# A nanobody interface with a Flavobacterium lipoprotein

The starting design was a 122-residue nanobody (VHH), modelled against a probable lipoprotein from Flavobacterium, with its CDR2 and CDR3 loops and part of its framework set against a target loop and the neighbouring strand. Nothing was tested at the bench: all structures and effects on binding were computed.

Target sequence: MKKISLFLVLFILVSCKSGQESKSNVELTSKKEVLFNDYAFEITKILSDSRCPEGTNCIWAGELVIEVSVWQEHKLIESSVLTFSQKTREENLAWFSKFLPKDKTLQSILISPNKTDKTLLLKDYKLKLVIIP

Starting nanobody sequence: QVQLQESGGGSVQPGGSLTLSCAASGYTFSLYTMGWFRQAPGKENEGVAAILASTGRTTYADSVKGRFTISRDNAKDTVYLRMNSLKPEDTAIYYCASARGDSFALSAFAYWGQGTQVTVSS

Predicted structure:
């Protein structure tokens, strides 16, 4: 007597929301501009920029130290000195996250331009806030 | 003409202390990042400590952190290196150097002193 064993392989098609993105990139500059939640941000000073210039050998990695002002409805909320180095990544993410909508996550902060042998002015600096839903 | 002149080197036993000085002339000292470098016999030049022009922030080689302190006196155009808890491996010729602005690039250190010997002998 032969018993037929039927292996039913059920493939559950899971609908992927393939349309979900879109991380957003928000730029912080020396111009006071609203970025989210009616907060406006402004780089007010470059206190120090000791980052390693492109194409050079550096003894130490260095850092960027800036002053940032935060405004809401034309009123100064906070002015803070931020240091950008390998050691300060989590601290900086936490500081900016205070101003994010609750449903957003700050993934990274990118500094531009890279340092070169040319002098950078306050107006040249940009911080790109990379935000994911 | 830019001149950097180190002083304060000498011989000391392990665990001892020395303070090096570097007097600068011929430029506006406060605009320059100052660094201390060292070269042991048969070894490459290495950065020991630096102090930024703009903010006075300091940085150190890992091998000297907690033992060495860099400082500057812009009124005297002088940078110092206080060295505590000296070890035989700190034996080297110590050089001061200066770079315009805020830079840790080796190529940016354009002006160098003649060096001062530090010997830590057991």
């Amino acid at each position: 007597m032969k018993k037929i064993s039927l292996f039913l392989v059920l493939f559950i098609l899971v609908s992927c929301k393939s349309g979900q993105e879109s991380k957003s990139n928000v730029e912080l500059t020396s111009k006071k501009e609203v970025l989210f939640n009616d907060y406006a941000f402004e780089i007010t000073k470059i206190l120090s920029d000791s980052r390693c210039p492109e194409g050079t050998n550096c003894i130490w990695a260095g850092e960027l130290v800036i002053e940032v002002s935060v405004w809401q409805e034309h009123k100064l909320i906070e002015s803070s000195v931020l240091t950008f180095s390998q050691k300060t990544r989590e601290e900086n993410l936490a500081w900016f996250s205070k101003f994010l909508p609750k449903d957003k996550t700050l993934q990274s902060i990118l500094i531009s331009p890279n340092k070169t042998d040319k002098t950078l002015l306050l107006k040249d600096y940009k911080l790109k806030l990379v935000i994911i839903p | 003409q830019v001149q950097l002149q180190e002083s304060g080197g000498g011989s000391v036993q392990p665990g001892g202390s020395l303070t090096l000085s570097c007097a600068a002339s011929g430029y506006t000292f406060s605009l320059y990042t100052m660094g201390w470098f060292r070269q042991a016999p048969g070894k490459e030049n290495e950065g020991v400590a630096a102090i930024l022009a703009s903010t006075g922030r300091t940085t150190y080689a890992d091998s000297v952190k907690g033992r060495f302190t860099i400082s500057r006196d812009n009124a005297k155009d002088t940078v110092y290196l206080r060295m505590n808890s000296l070890k035989p491996e700190d034996t080297a010729i110590y050089y001061c150097a200066s770079a315009r602005g805020d830079s840790f690039a080796l190529s940016a250190f354009a002006y160098w002193g003649q060096g001062t010997q530090v010997t830590v002998s057991s």

Residues are numbered sequentially along each chain, not by an antibody scheme. In CDR3, Phe104 lay against the target's Ser50, Trp60 and Gly62, while Leu106 and Phe109 joined framework Phe37 around target Ile59. The backbones of Phe104 and Leu106 were hydrogen-bonded to those of target Ile59 and Asn57, respectively, and Asp102 made hydrogen bonds to target Ser48 and Lys115.

In CDR2, Ala50 and Thr59 rested on target Trp60, which also formed a hydrogen bond with the backbone of framework Tyr60. The binder's Leu52 touched target Ser50, its Ser54 and Thr55 met target Leu47, and its Arg57 formed a salt bridge with target Glu63. Each mutant was made from, and compared with, the best design at that point, called the parent.

## CDR2 and CDR3 against the target loop

R57Y+F104K gave a large predicted loss. The mutant could not be placed reliably on the target, so its contacts were unknown. Tyrosine could not supply the charge that Arg57 had offered target Glu63, and lysine put a flexible, charged chain where a ring had lain against target Trp60. Either change might have been responsible.

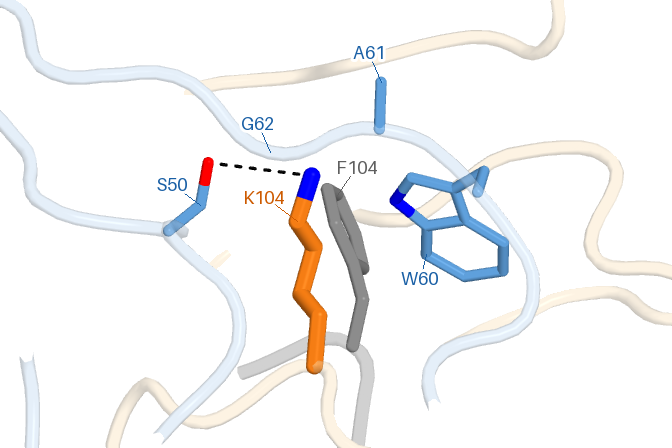
F104K near target Ser50, Trp60, Ala61 and Gly62, with the old side chain in gray, the new one in orange and target residues in blue. Here and below, any dashes link polar atoms that lie close in one sampled model; the text counts only contacts that most of the models share.

T55N+F104W was also predicted to bind far worse, again without a dependable pose. Asparagine was a more polar partner for target Leu47 than threonine, and tryptophan's double ring may have been too large for the space beside target Gly62. The two effects could not be separated.

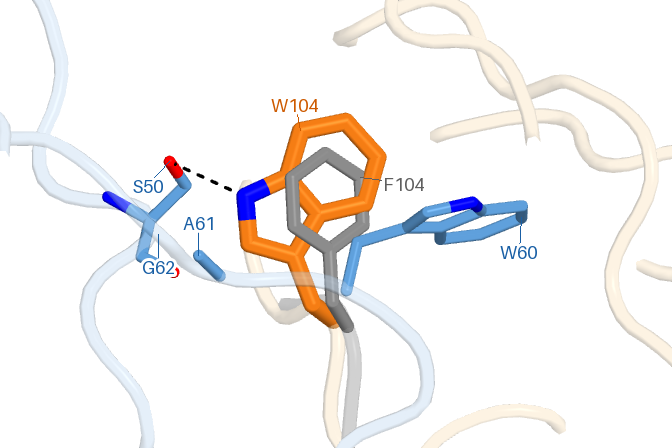
F104W beside the target's Ser50, Trp60, Ala61 and Gly62.

With A105T, the modelled interaction got weaker. The binder's Ala105 had only grazed target Thr56, Asn57 and Cys58, but it sat between two residues that paired with the target backbone. A side chain branching close to the main chain may have disturbed that arrangement, although the placement was too uncertain to tell.

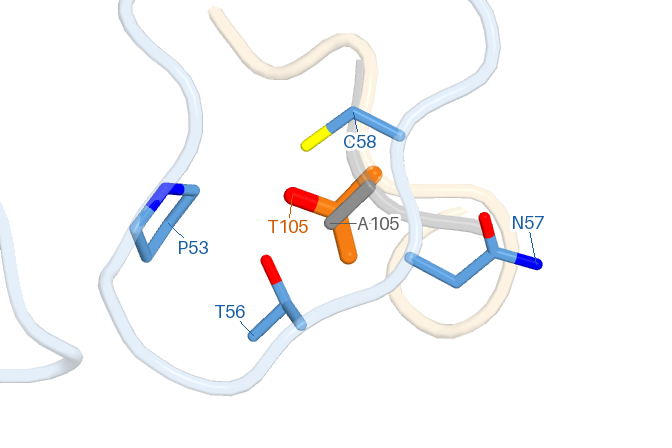
A105T with target Pro53, Thr56, Asn57 and Cys58.

R57W+D102E was predicted to weaken binding, and its position on the target was unresolved. Tryptophan removed the positive charge facing target Glu63. Glutamate kept the charge of Asp102 but held it one carbon further out, possibly a poorer reach for target Ser48. Neither change was isolated.

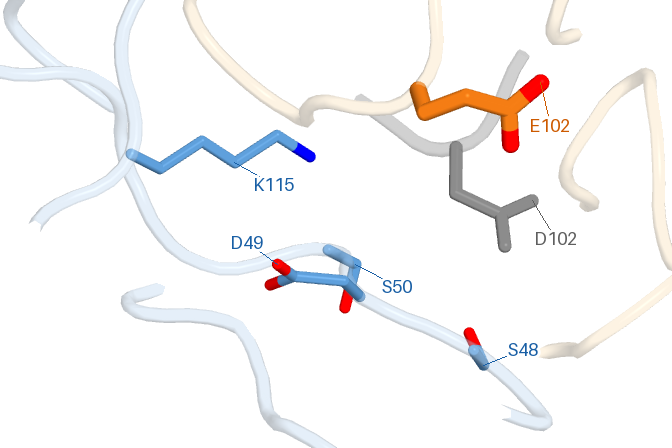
D102E alongside target Ser48, Asp49, Ser50 and Lys115.

F104Y produced a predicted gain and became the parent. Like phenylalanine, tyrosine lay against target Ser50, Trp60 and Gly62 and kept the backbone hydrogen bond to Ile59. Its hydroxyl may have suited the partly polar surroundings while leaving the ring's shape intact, but no new contact accounted for the gain.

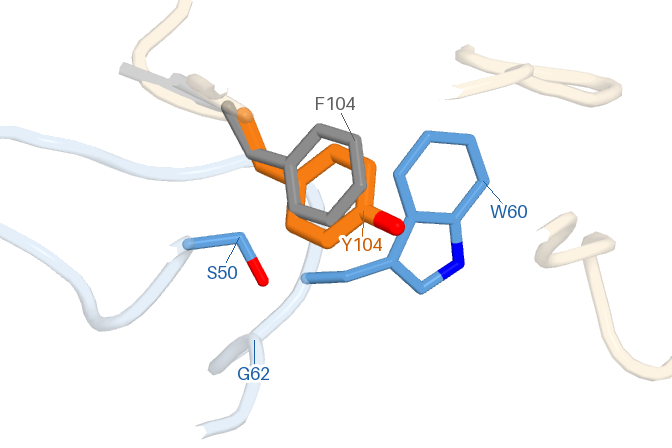
F104Y against target Ser50, Trp60 and Gly62.

## The CDR2 position facing Glu63

R57K was predicted to strengthen binding and was carried forward alongside Tyr104. In the parent, arginine had formed the salt bridge to target Glu63 and leaned on Val65. Lysine kept the bridge and lay against Glu63 itself, giving up Val65. The binder's Ser54 and Thr55 also lost their contacts with target Leu47, which therefore appeared dispensable. The slimmer cation may have fitted the glutamate better.

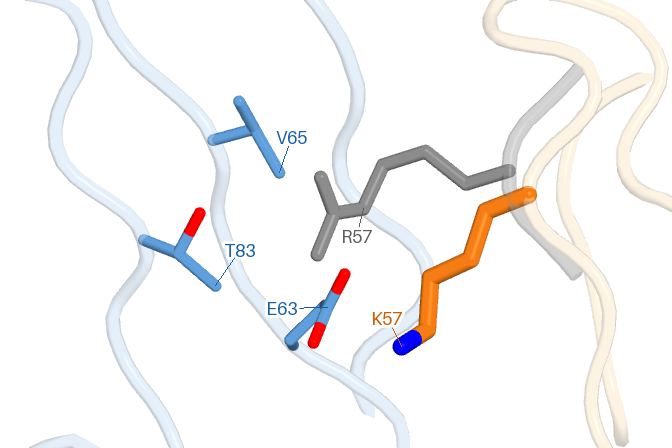
R57K among the target's Glu63, Val65 and Thr83.

Reversing that charge with K57E brought a predicted loss. The salt bridge gave way to a carboxylate close to target Glu63, so attraction presumably became repulsion. Together with the arginine and lysine results, this suggested that the position needed a positive charge.

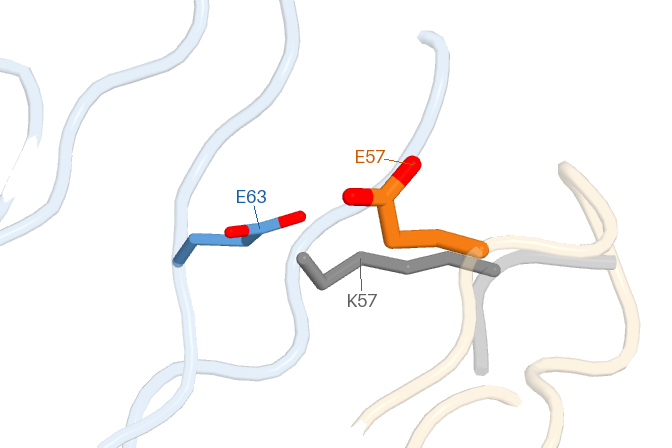
K57E opposite target Glu63.

## The surface from Ser48 to Gly62

For A50I+L52S, the modelled interaction became much weaker, and no trustworthy complex emerged. The binder's small Ala50 had been in contact with target Trp60, which isoleucine may have crowded. Serine at binder position 52, meanwhile, removed most of the side chain that had covered target Ser50. Overfilling one site, underfilling the other, or both could have explained the result.

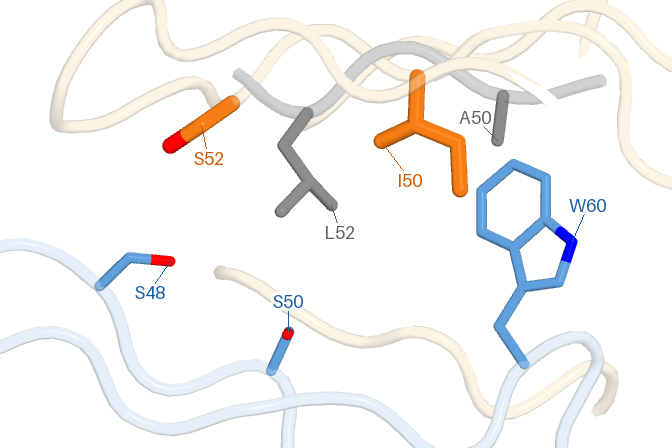
A50I+L52S near target Ser48, Ser50 and Trp60.

Y104S was predicted to bind far worse and left the pose uncertain. Serine retained a hydroxyl but lacked the ring that had spanned target Ser50, Trp60 and Gly62. A hydroxyl alone was evidently no substitute for that broad surface.

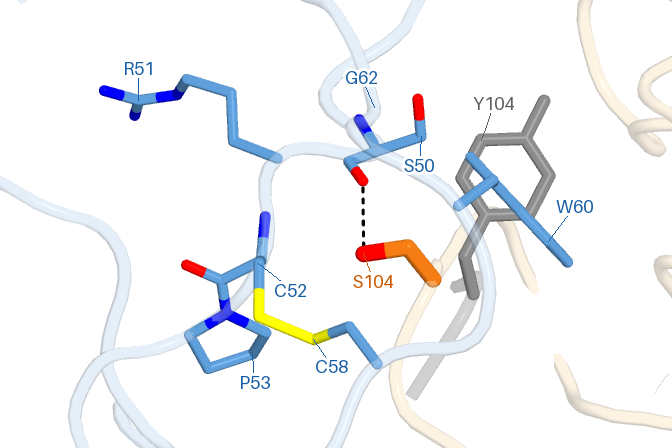
Y104S with surrounding target residues, including Ser50, Cys58, Trp60 and Gly62.

A large predicted loss followed D102Y, for which no credible placement was found. The binder's Asp102 had hydrogen-bonded to target Ser48, touched Ser50 and engaged Lys115 through a backbone hydrogen bond. A bulky, neutral ring was probably a poor replacement for a short acid in this polar corner.

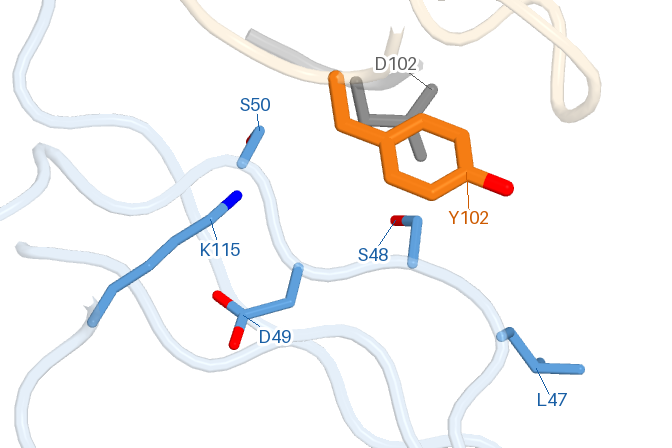
D102Y beside target Leu47, Ser48, Asp49, Ser50 and Lys115.

F109V was predicted to weaken binding sharply, also with no reliable pose. The binder's Phe109 had formed part of the hydrophobic enclosure around target Ile59. Valine, though nonpolar, was probably too short to complete it, and may also have given CDR3 less support.

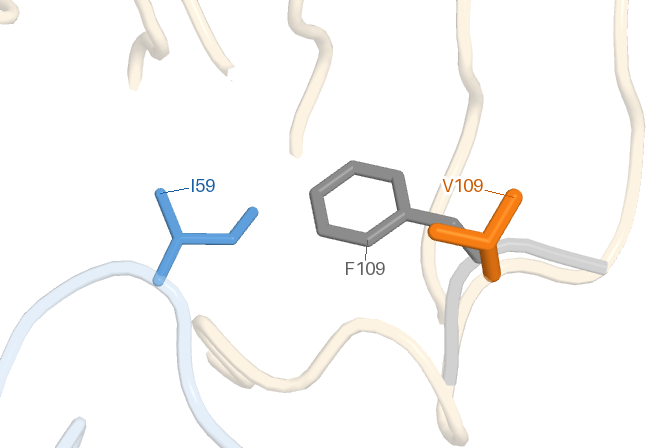
F109V near target Ile59, with the mutant superimposed on the parent's pose.

## CDR3 and the Asn57–Trp60 stretch

Restoring the original residue with Y104F caused a large predicted loss. Phenylalanine still touched target Ser50, Trp60 and Gly62 and kept the backbone bond to Ile59, so the contacts did not explain the drop. The direction agreed with the earlier preference for tyrosine, but the difference was greater now that the binder carried Lys57.

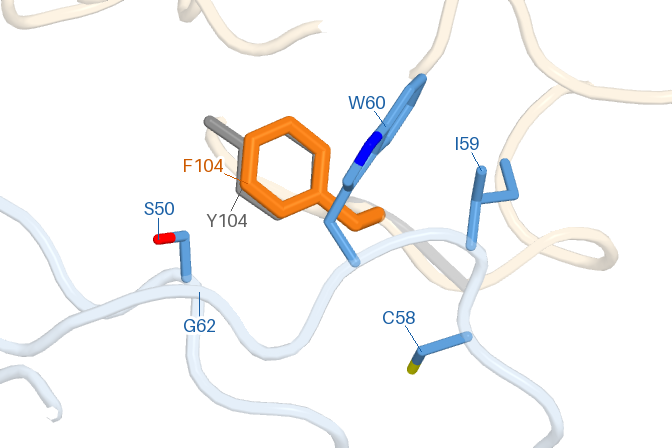
Y104F with target Ser50, Cys58, Ile59, Trp60 and Gly62.

The A105I mutant was predicted to bind worse. Isoleucine packed against target Pro53 and Cys58, which alanine had merely brushed, and the binder's Thr55 regained target Leu47. However, the backbone hydrogen bond between binder Asp102 and target Lys115 disappeared. Since threonine had also fared worse than alanine, a larger, branched residue here may have shifted CDR3 at a cost that extra packing could not repay.

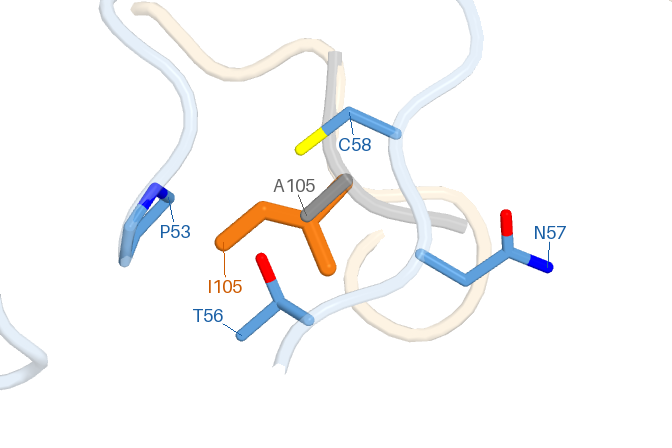
A105I against target Pro53, Thr56, Asn57 and Cys58.

Y104W made the modelled interaction much weaker, and the complex could no longer be defined with confidence. Tryptophan had previously appeared only alongside T55N; here it was unfavorable by itself. The site over target Ser50, Trp60 and Gly62 seemed to suit a single six-membered ring better than the wider indole.

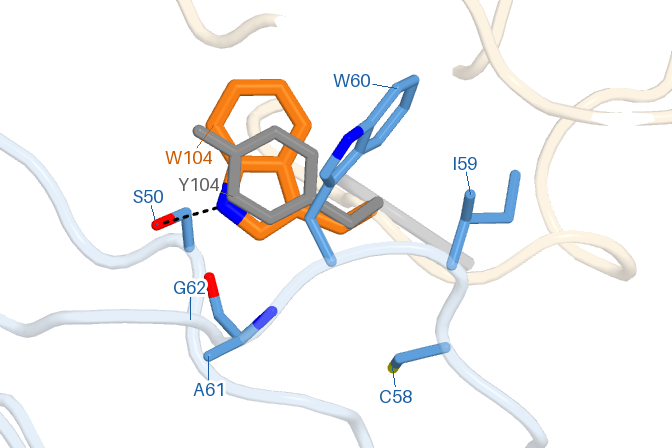
Y104W near target Ser50, Cys58, Ile59, Trp60, Ala61 and Gly62.

Y104R likewise gave a large predicted loss and an uncertain placement. Arginine had a flat end group, but its charge and flexibility probably made it a poor stand-in for the ring beside target Trp60. The result was consistent with that of the earlier double mutant containing Lys104.

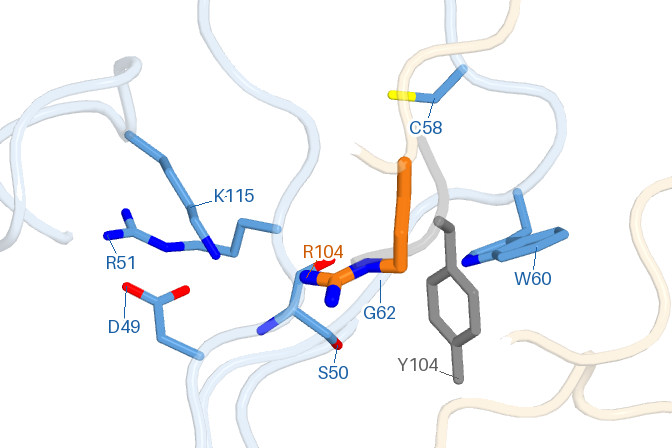
Y104R amid target residues including Asp49, Ser50, Trp60, Gly62 and Lys115.

T59E+L106Y was predicted to bind better and replaced the parent. The binder's Glu59 lay against target Trp60, as threonine had, and formed no salt bridge. Tyr106 preserved leucine's backbone hydrogen bond to target Asn57 and its contact with Ile59, while extending the packing across Asn57 and Cys58. That broader coverage was a plausible source of the gain, but neither change was tested alone.

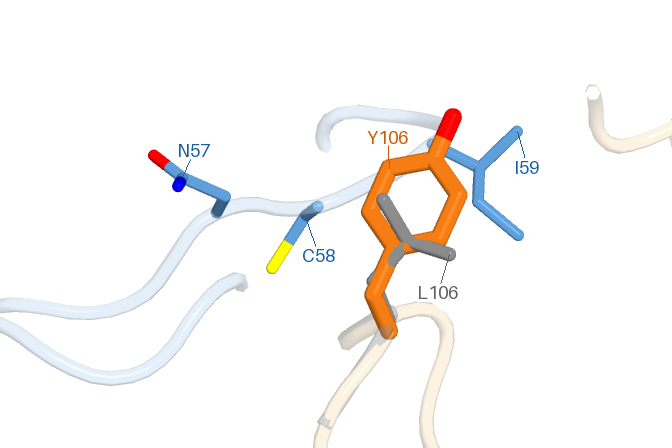
L106Y along target Asn57, Cys58 and Ile59.

## The interface as a whole

The best design carried R57K+T59E+F104Y+L106Y. It was predicted to bind far better than the starting nanobody, and its interface was modelled with confidence.

Final nanobody sequence: QVQLQESGGGSVQPGGSLTLSCAASGYTFSLYTMGWFRQAPGKENEGVAAILASTGKTEYADSVKGRFTISRDNAKDTVYLRMNSLKPEDTAIYYCASARGDSYAYSAFAYWGQGTQVTVSS

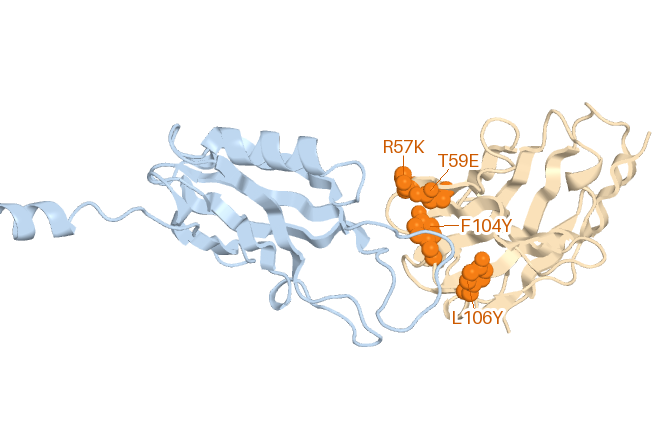
The final complex, with the target in pale blue, the binder in pale orange and side chains that differ from the start as orange spheres.

The predictions favored a binder that paired its CDR3 backbone with target Asn57 and Ile59 and covered the adjacent side chains closely. Binder position 104 did best with tyrosine over target Ser50, Trp60 and Gly62. Target Ile59 was enclosed by binder Phe37, Phe109 and Tyr106, the last supported only in combination with Glu59. At the polar edges, the predictions favored a positive residue at binder position 57, preferably lysine, facing target Glu63, and aspartate at 102 beside target Ser48 and Lys115. Alanine was preferred at binder position 105, and Ala50 and Leu52 were worth keeping, although they were only changed together.

The predictions argued against a negative charge opposite target Glu63, a bulky ring at binder position 102, larger branched residues at 105 and a shortened side chain at 109. At 104, they argued against small, positively charged or oversized side chains, and even against removing tyrosine's hydroxyl.